# Nanobody substitutions against a Coprobacter PepSY-like protein

The target was a putative PepSY-like beta-lactamase inhibitor from Coprobacter, possibly a single domain of the full protein. Its modelled binding site spanned several strands, their adjoining loops and a helical stretch near the N-terminus.

Target sequence: MKKMMMLMVFLASAVLAFSATKGSEKPIPFEKLPKMAQEFIHTHFKGVKVVKCEVESPWTQFDVRMANGYELEFDRAGNWTEIQKEKGGISSSILGVLPQRSYSYLQSNYSGVSVEKIERQKKGFKVSLNTQPEETEIHFSKDGRFLSKKVD

Starting nanobody (VHH) sequence: EVQLLESGGGLVQPGGSLRLSCAASGFIFQEFRMSWVRQAPGKGPEWVSGISYDGSNTYYADSVKGRFTISRDNSKNTLYLQMNSLRAEDTAVYYCARGGYMDKKKLRDYRGQGTLVTVSS

In silico complex, binder last:
Amino acid sequence: MKKMMMLMVFLASAVLAFSATKGSEKPIPFEKLPKMAQEFIHTHFKGVKVVKCEVESPWTQFDVRMANGYELEFDRAGNWTEIQKEKGGISSSILGVLPQRSYSYLQSNYSGVSVEKIERQKKGFKVSLNTQPEETEIHFSKDGRFLSKKVD
Amino acid sequence: EVQLLESGGGLVQPGGSLRLSCAASGFIFQEFRMSWVRQAPGKGPEWVSGISYDGSNTYYADSVKGRFTISRDNSKNTLYLQMNSLRAEDTAVYYCARGGYMDKKKLRDYRGQGTLVTVSS
């Protein structure tokens, strides 16, 4: 007789789905974005439809999705804090929002490599590059100097 | 809001097969690479497989290469993982994720609840 050992762990916790913490986002009309965020979009995305605007927490982070596949985040003052575009990467014109030193570093060291995300951080900037199949993160100081590189 | 809902996990014997699905909404699915990530009990996340925007390029961790197949159907906003020749070490919660390699922020912010795969005799 075959010993059938079925280790079935049906815990209530095993059935519980842990949702992402972003469930606190609320849709808002474009006109409720900070003025500087509206101006940023008008400057860099002429003729591109805004698909969705959302606010997180009590009006501290604003998320915008563009019809051309950009995803944008802004702080309460309307300063960009994240710009993401995976297919085709972030345009060279929009990369101009980085400190000149950082932009020059990317042109010199990663010419022809798609930049898929830029993030403003407390200590400077993080730039994510598509170096397939891995991704490369470059950390810059607030004034745009190269600090470190991480390949994931 | 980005939402990813994994399904298709279960209990299977070594050498068995499972097909995982991930239903996506809240973003333009065909504009993003997608990936599968797994987390075994007591371990950190491990990238398993990735797929390009149109499905023309697929990538696999060495531990699953030749046994797992990633695919996507952009008309249904769905990502798939066919898992064959399953081994005990494949036991994990499997998450679909938006993006290529798993950024810790993306795992926290842009993954579903996961689906449990248990491979045991």

All structures and outcomes here were computed rather than measured, and real binding may differ. Residues are numbered sequentially along each chain, not by an antibody scheme. Each step altered the parent sequence, meaning the best binder up to that point.

## 1. Y59R/G99R/G100R

With Y59R/G99R/G100R, affinity for the target was predicted to increase. The starting nanobody could not be placed reliably, but this variant could. In its CDR3, Arg99 formed salt bridges with target Glu86 and Glu135, despite lying near target Lys117. Arg100 hydrogen-bonded to the backbone of target Pro133, which Arg59 in CDR2 only grazed.

Positive charge plausibly suited this acidic patch, though no substitution could be credited alone. The variant became the parent sequence.

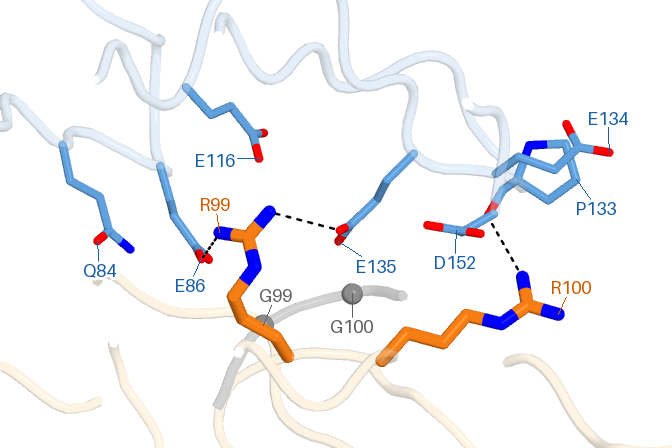
G99R/G100R near target Glu86, Pro133 and Glu135, with old side chains gray, new ones orange and target residues blue. Here and below, any dashes link polar atoms that lie close in one sampled model; the text follows the consensus of the predictions, so the two can differ.

## 2. G26P/F27S/I28N

The binder was modified through G26P/F27S/I28N, and its predicted affinity fell. In CDR1, Gly26 had made a backbone hydrogen bond to target Arg65, Phe27 had brushed target Glu71, and Ile28 had rested against target Ala67. Of these contacts, only a faint one at position 28 survived, and the binder shifted. New salt bridges elsewhere apparently did not compensate.

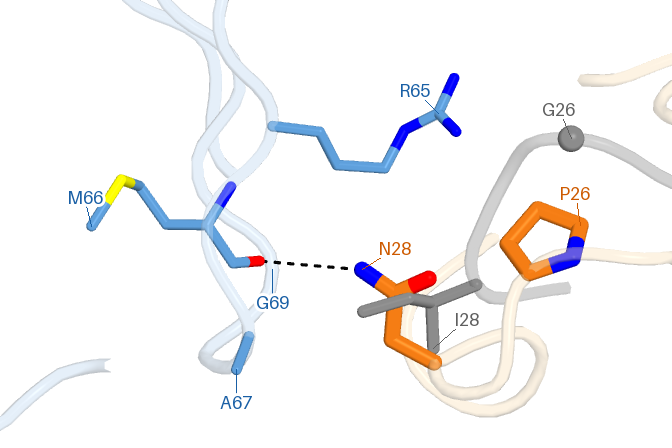
G26P/I28N beside target Arg65 and Ala67.

## 3. G26P/R99T/R108D

I'd call G26P/R99T/R108D a heavy loser for predicted binding. No reliable complex emerged. In the parent sequence, Arg108 of CDR3 had paired with target Glu25, Glu56, Asp63 and Glu73, a cluster likely to repel aspartate. The salt bridges of binder Arg99 and the backbone bond of Gly26 were also at stake, so the blame could not be divided.

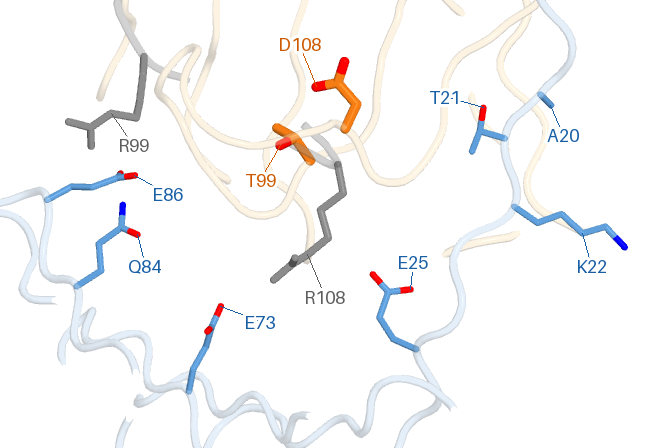
R99T/R108D with target Glu25, Glu73 and Glu86.

## 4. S52K

The S52K variant was predicted to bind the target far worse. Binder Ser52, in CDR2, had no stable partner, and with lysine there the nanobody lacked a dependable placement. The contacts did not explain this loss.

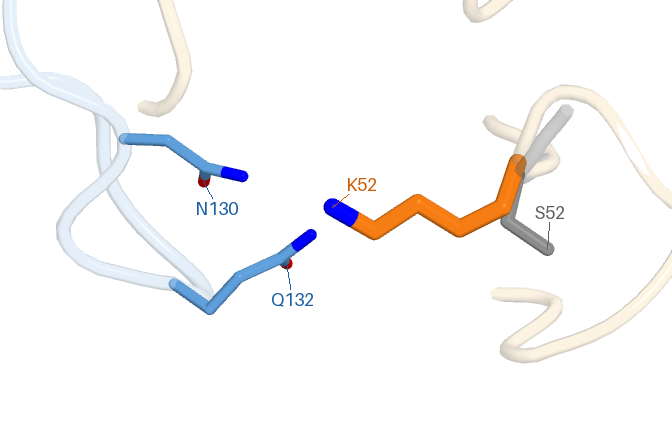
S52K overlaid on the parent sequence's pose, near target Asn130 and Gln132.

## 5. E31I/R100E

The E31I/R100E variant lost much of its predicted affinity. Binder Glu31 had lain against target Gly69 and Lys87 and formed a salt bridge with Lys85, which isoleucine cannot do. R100E reversed the charge of the residue bonded to target Pro133. Either change could explain why no convincing complex remained.

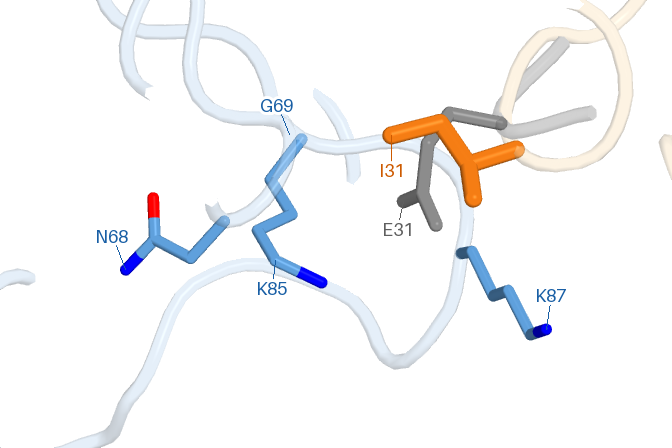
E31I among target Gly69, Lys85 and Lys87.

## 6. Q30S/R100G/R108F

With Q30S/R100G/R108F, affinity was expected to decrease sharply. The binder's placement became uncertain. Its Gln30 had only skimmed target Lys87, so the likelier costs were losing Arg100's hydrogen bond and replacing Arg108 with a ring unable to form salt bridges.

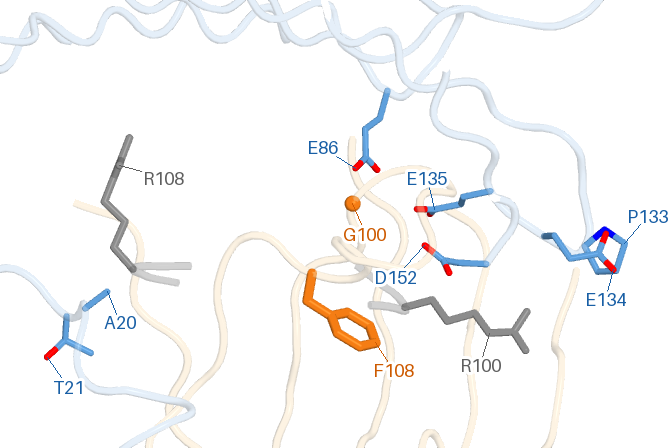
R100G/R108F overlaid on the parent sequence's pose, with target Thr21, Pro133 and Glu135.

## 7. D109K

Through D109K, the binder's predicted affinity rose. Asp109 in CDR3 had made no lasting contact, whereas Lys109 formed salt bridges with target Glu73 and Glu82. Exchanging an acid for a base beside these acidic strands probably explained the gain.

Neighbouring contacts changed too. Binder Tyr110 gained a hydrogen bond to target Gln84, binder Lys105 lost its bridge to target Glu82, and binder Arg108 was left with only light contacts. This variant became the parent sequence.

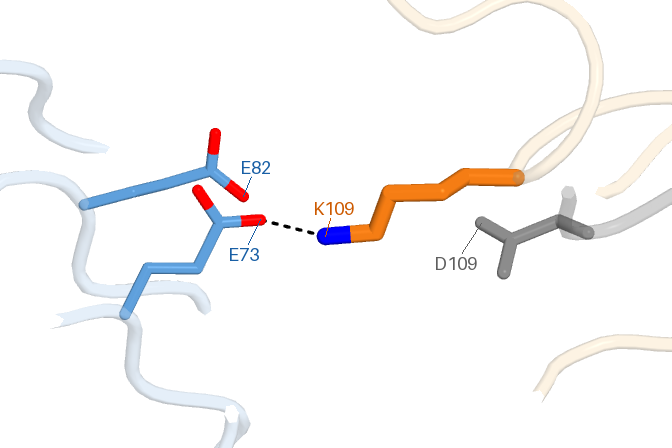
D109K beside target Glu73 and Glu82.

## 8. I28D/M102R/R108S

I'd rate I28D/M102R/R108S a major setback for modelled binding. It yielded no trustworthy arrangement. Binder Ile28 had packed against target Ala67, and binder Met102 against target Glu135, Glu137 and Asp152. Both hydrophobic residues became charged, which may have spoiled that packing, although the removal of binder Arg108 could also have mattered.

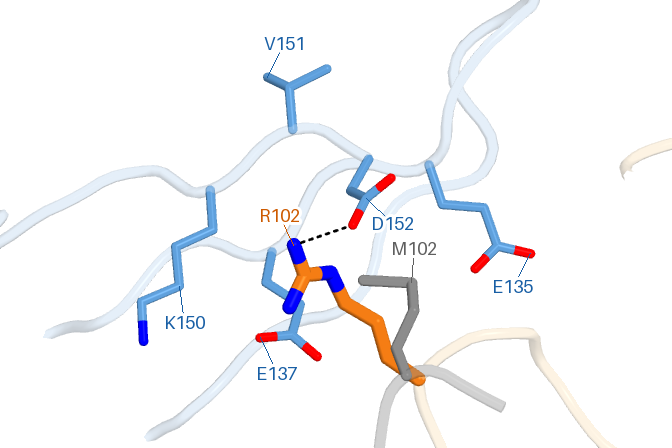
M102R near target Glu135, Glu137, Lys150 and Asp152.

## 9. F27W/Y53L/R59N

The F27W/Y53L/R59N variant bound far worse in the prediction, with no well-defined complex. Binder Phe27 and Arg59 had made only glancing contacts. Tyr53 in CDR2, however, had leaned on target Glu86 and Lys87 and hydrogen-bonded to the Glu86 backbone. Leucine lacks both ring and hydroxyl, making Y53L a plausible but unproven cause.

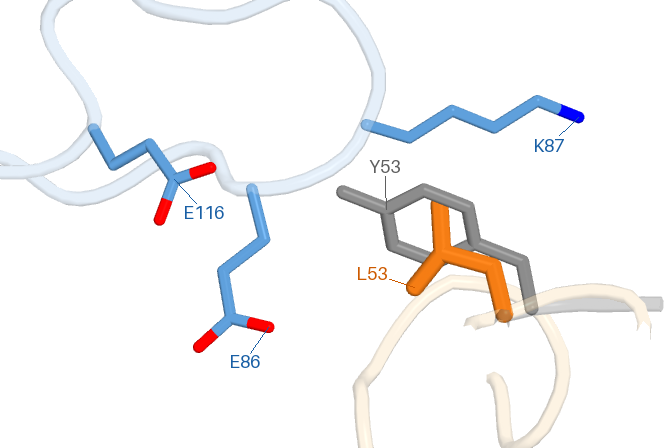
Y53L beside target Glu86, Lys87 and Glu116.

## 10. R100G

The R100G variant lost predicted affinity. Binder Arg100 had by now only brushed target Pro133 and Glu135, and glycine still grazed the latter. Other losses lay farther away: binder Lys109 parted from target Glu82, and binder Tyr110 lost its hydrogen bonds to target Gln84 and Lys117. A flexible glycine may have loosened CDR3 as a whole.

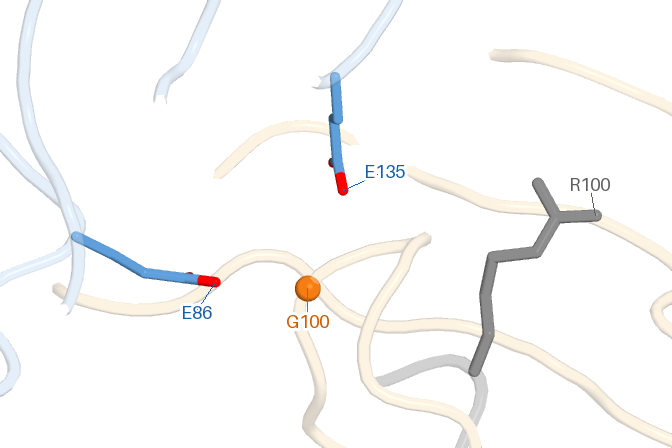
R100G near target Glu86 and Glu135, with the old binder overlaid on the new pose.

## 11. S52K/R100G

With S52K/R100G, affinity was expected to drop steeply. Binder Lys52 reached target Asn130 with a hydrogen bond that serine had not made, while Gly100 scarcely met target Glu135. The binder shifted, gaining a salt bridge from its Arg33 to target Glu86 but losing Ile28's packing on target Ala67. The new arrangement may have been poorly supported without Arg100.

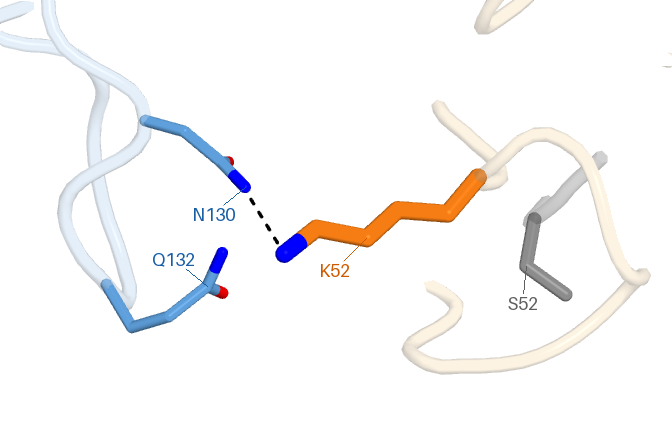
S52K with target Asn130 and Gln132.

## 12. F27Y/K106H/R108L

The binder was altered through F27Y/K106H/R108L, and its computed affinity fell a long way. Lys106 in CDR3 had formed salt bridges with target Glu73 and Glu82, but the shorter, mostly neutral histidine held no partner. In the shifted complex, binder Tyr27 was also disengaged and Leu108 just reached target Thr21. Lost charge pairing was a reasonable explanation, though no substitution was isolated.

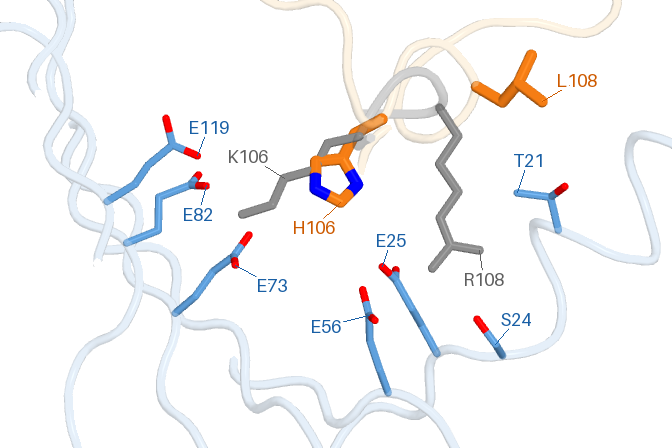
K106H/R108L with target Thr21, Glu73 and Glu82.

## 13. I28E/R33K/Y110E

I'd call I28E/R33K/Y110E a loser by a wide margin for predicted binding. Although the binder moved, its Lys33 preserved Arg33's backbone bond to target Glu86 and salt bridges to Glu116 and Glu135. The damage more probably arose elsewhere. Binder Glu28 lost touch with target Ala67, and Y110E traded hydrogen bonds to target Gln84 and Lys117 for a negative charge beside target Glu71.

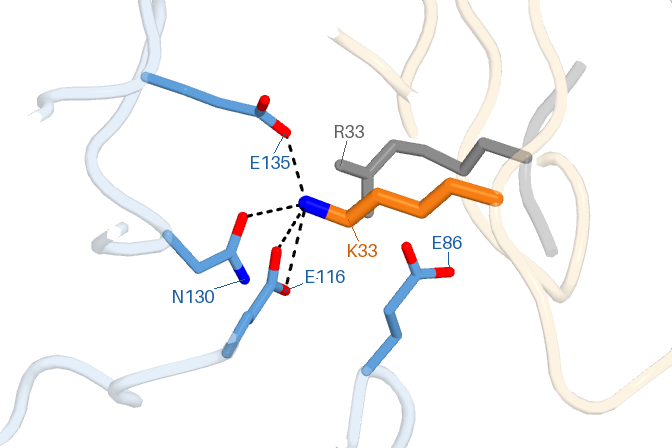
R33K among target Glu86, Glu116, Asn130 and Glu135.

## 14. S52K

The S52K variant, now in a parent sequence containing Lys109, was predicted to bind worse. Unlike serine, binder Lys52 hydrogen-bonded to target Asn130 and Gln132. Yet the binder moved, breaking its Glu1 backbone bond to target Glu54 and its Ile28 contact with target Ala67. The local gain apparently did not repay the rearrangement.

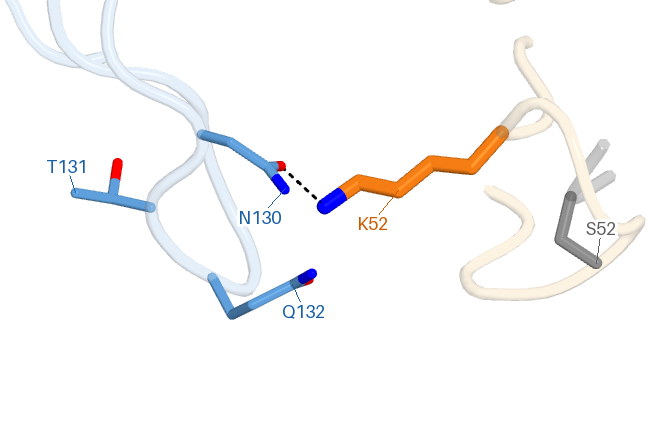
S52K beside target Asn130, Thr131 and Gln132.

## 15. E31D/M102F

The E31D/M102F variant suffered a large loss of predicted affinity and could not be positioned reliably. Aspartate kept the charge of binder Glu31 but may have been too short to reach target Lys85. Rigid phenylalanine may have fitted poorly where binder Met102 had nestled against target Glu135, Glu137 and Asp152. Keeping the chemical class at both positions was not enough.

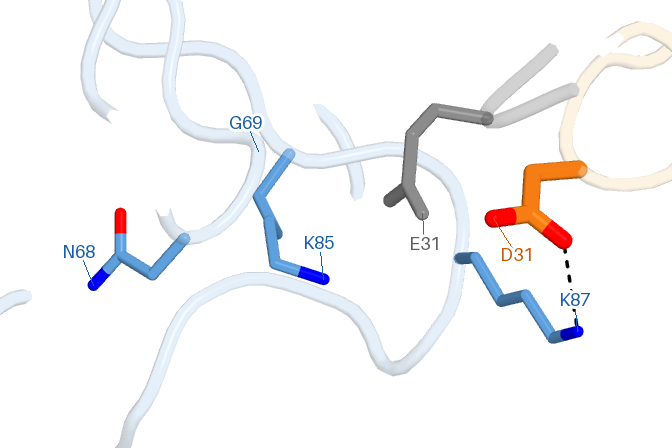
E31D near target Gly69, Lys85 and Lys87.

## 16. S52K/R99G

With S52K/R99G, affinity was predicted to increase greatly. Binder Lys52 again hydrogen-bonded to target Asn130. Binder Arg99 had formed salt bridges with target Glu86, Glu116 and Glu135, whereas glycine merely grazed Glu86. The binder shifted and lost its Ile28 packing, but its Arg33 gained a salt bridge to target Glu86 and a hydrogen bond to Asn130, and its Tyr53 bonded to target Glu116.

Since S52K alone had hurt, R99G made the difference in the presence of Lys52. Removing the bulky arginine perhaps let binder Arg33 and Arg100 settle against the same acidic patch. R99G was never tested alone, so the need for Lys52 remained unknown. Both substitutions were kept.

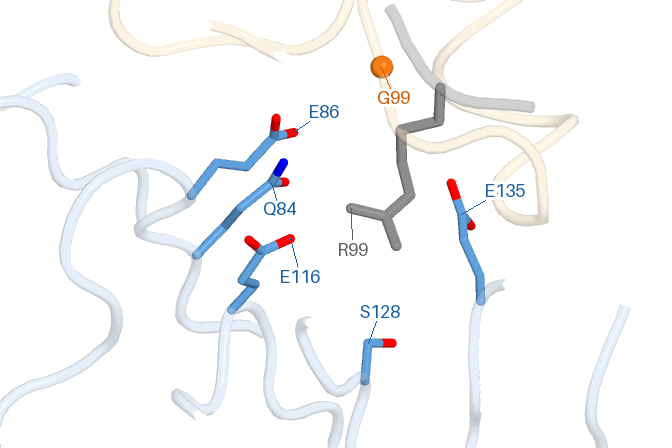
R99G near target Glu86, Glu116 and Glu135.

## What this target wants from a binder

The best-ranked design came from step 16. It differed from the start by S52K/Y59R/G100R/D109K and was predicted to bind far better, with a confidently modelled interface.

Final sequence: EVQLLESGGGLVQPGGSLRLSCAASGFIFQEFRMSWVRQAPGKGPEWVSGIKYDGSNTRYADSVKGRFTISRDNSKNTLYLQMNSLRAEDTAVYYCARGRYMDKKKLRKYRGQGTLVTVSS

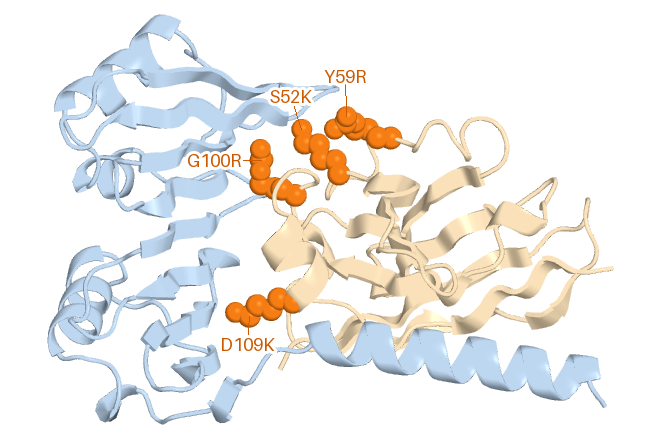
The final complex, with the target pale blue, the binder pale orange and side chains differing from the start as orange spheres.

The predictions favored long, basic side chains facing the target's acidic patches. Binder Arg33 and Arg100 shared target Glu116 and Glu135, and binder Arg98 paired with target Glu71. Binder Lys106 met target Glu73 and Glu82, while binder Lys109 ended up with target Glu25, Glu56 and Asp63.

Around these, the favored binder kept glutamate at 31 for target Lys85, tyrosine at 53 against target Glu86 and Lys87, and flexible methionine at 102 against target Glu135, Glu137, Lys150 and Asp152. Its Lys52, Asn57 and Arg59 engaged the target loop from Asn130 to Pro133, and its framework covered target Phe10 and Phe18.

The predictions generally disfavored variants that put acids beside the target's acids, removed binder Arg100 or Lys106, or reshaped positions 31, 53 and 102, although most of that evidence came from combined substitutions. More positive charge was not always preferred: with lysine at binder position 52, the predictions favored glycine over arginine at 99.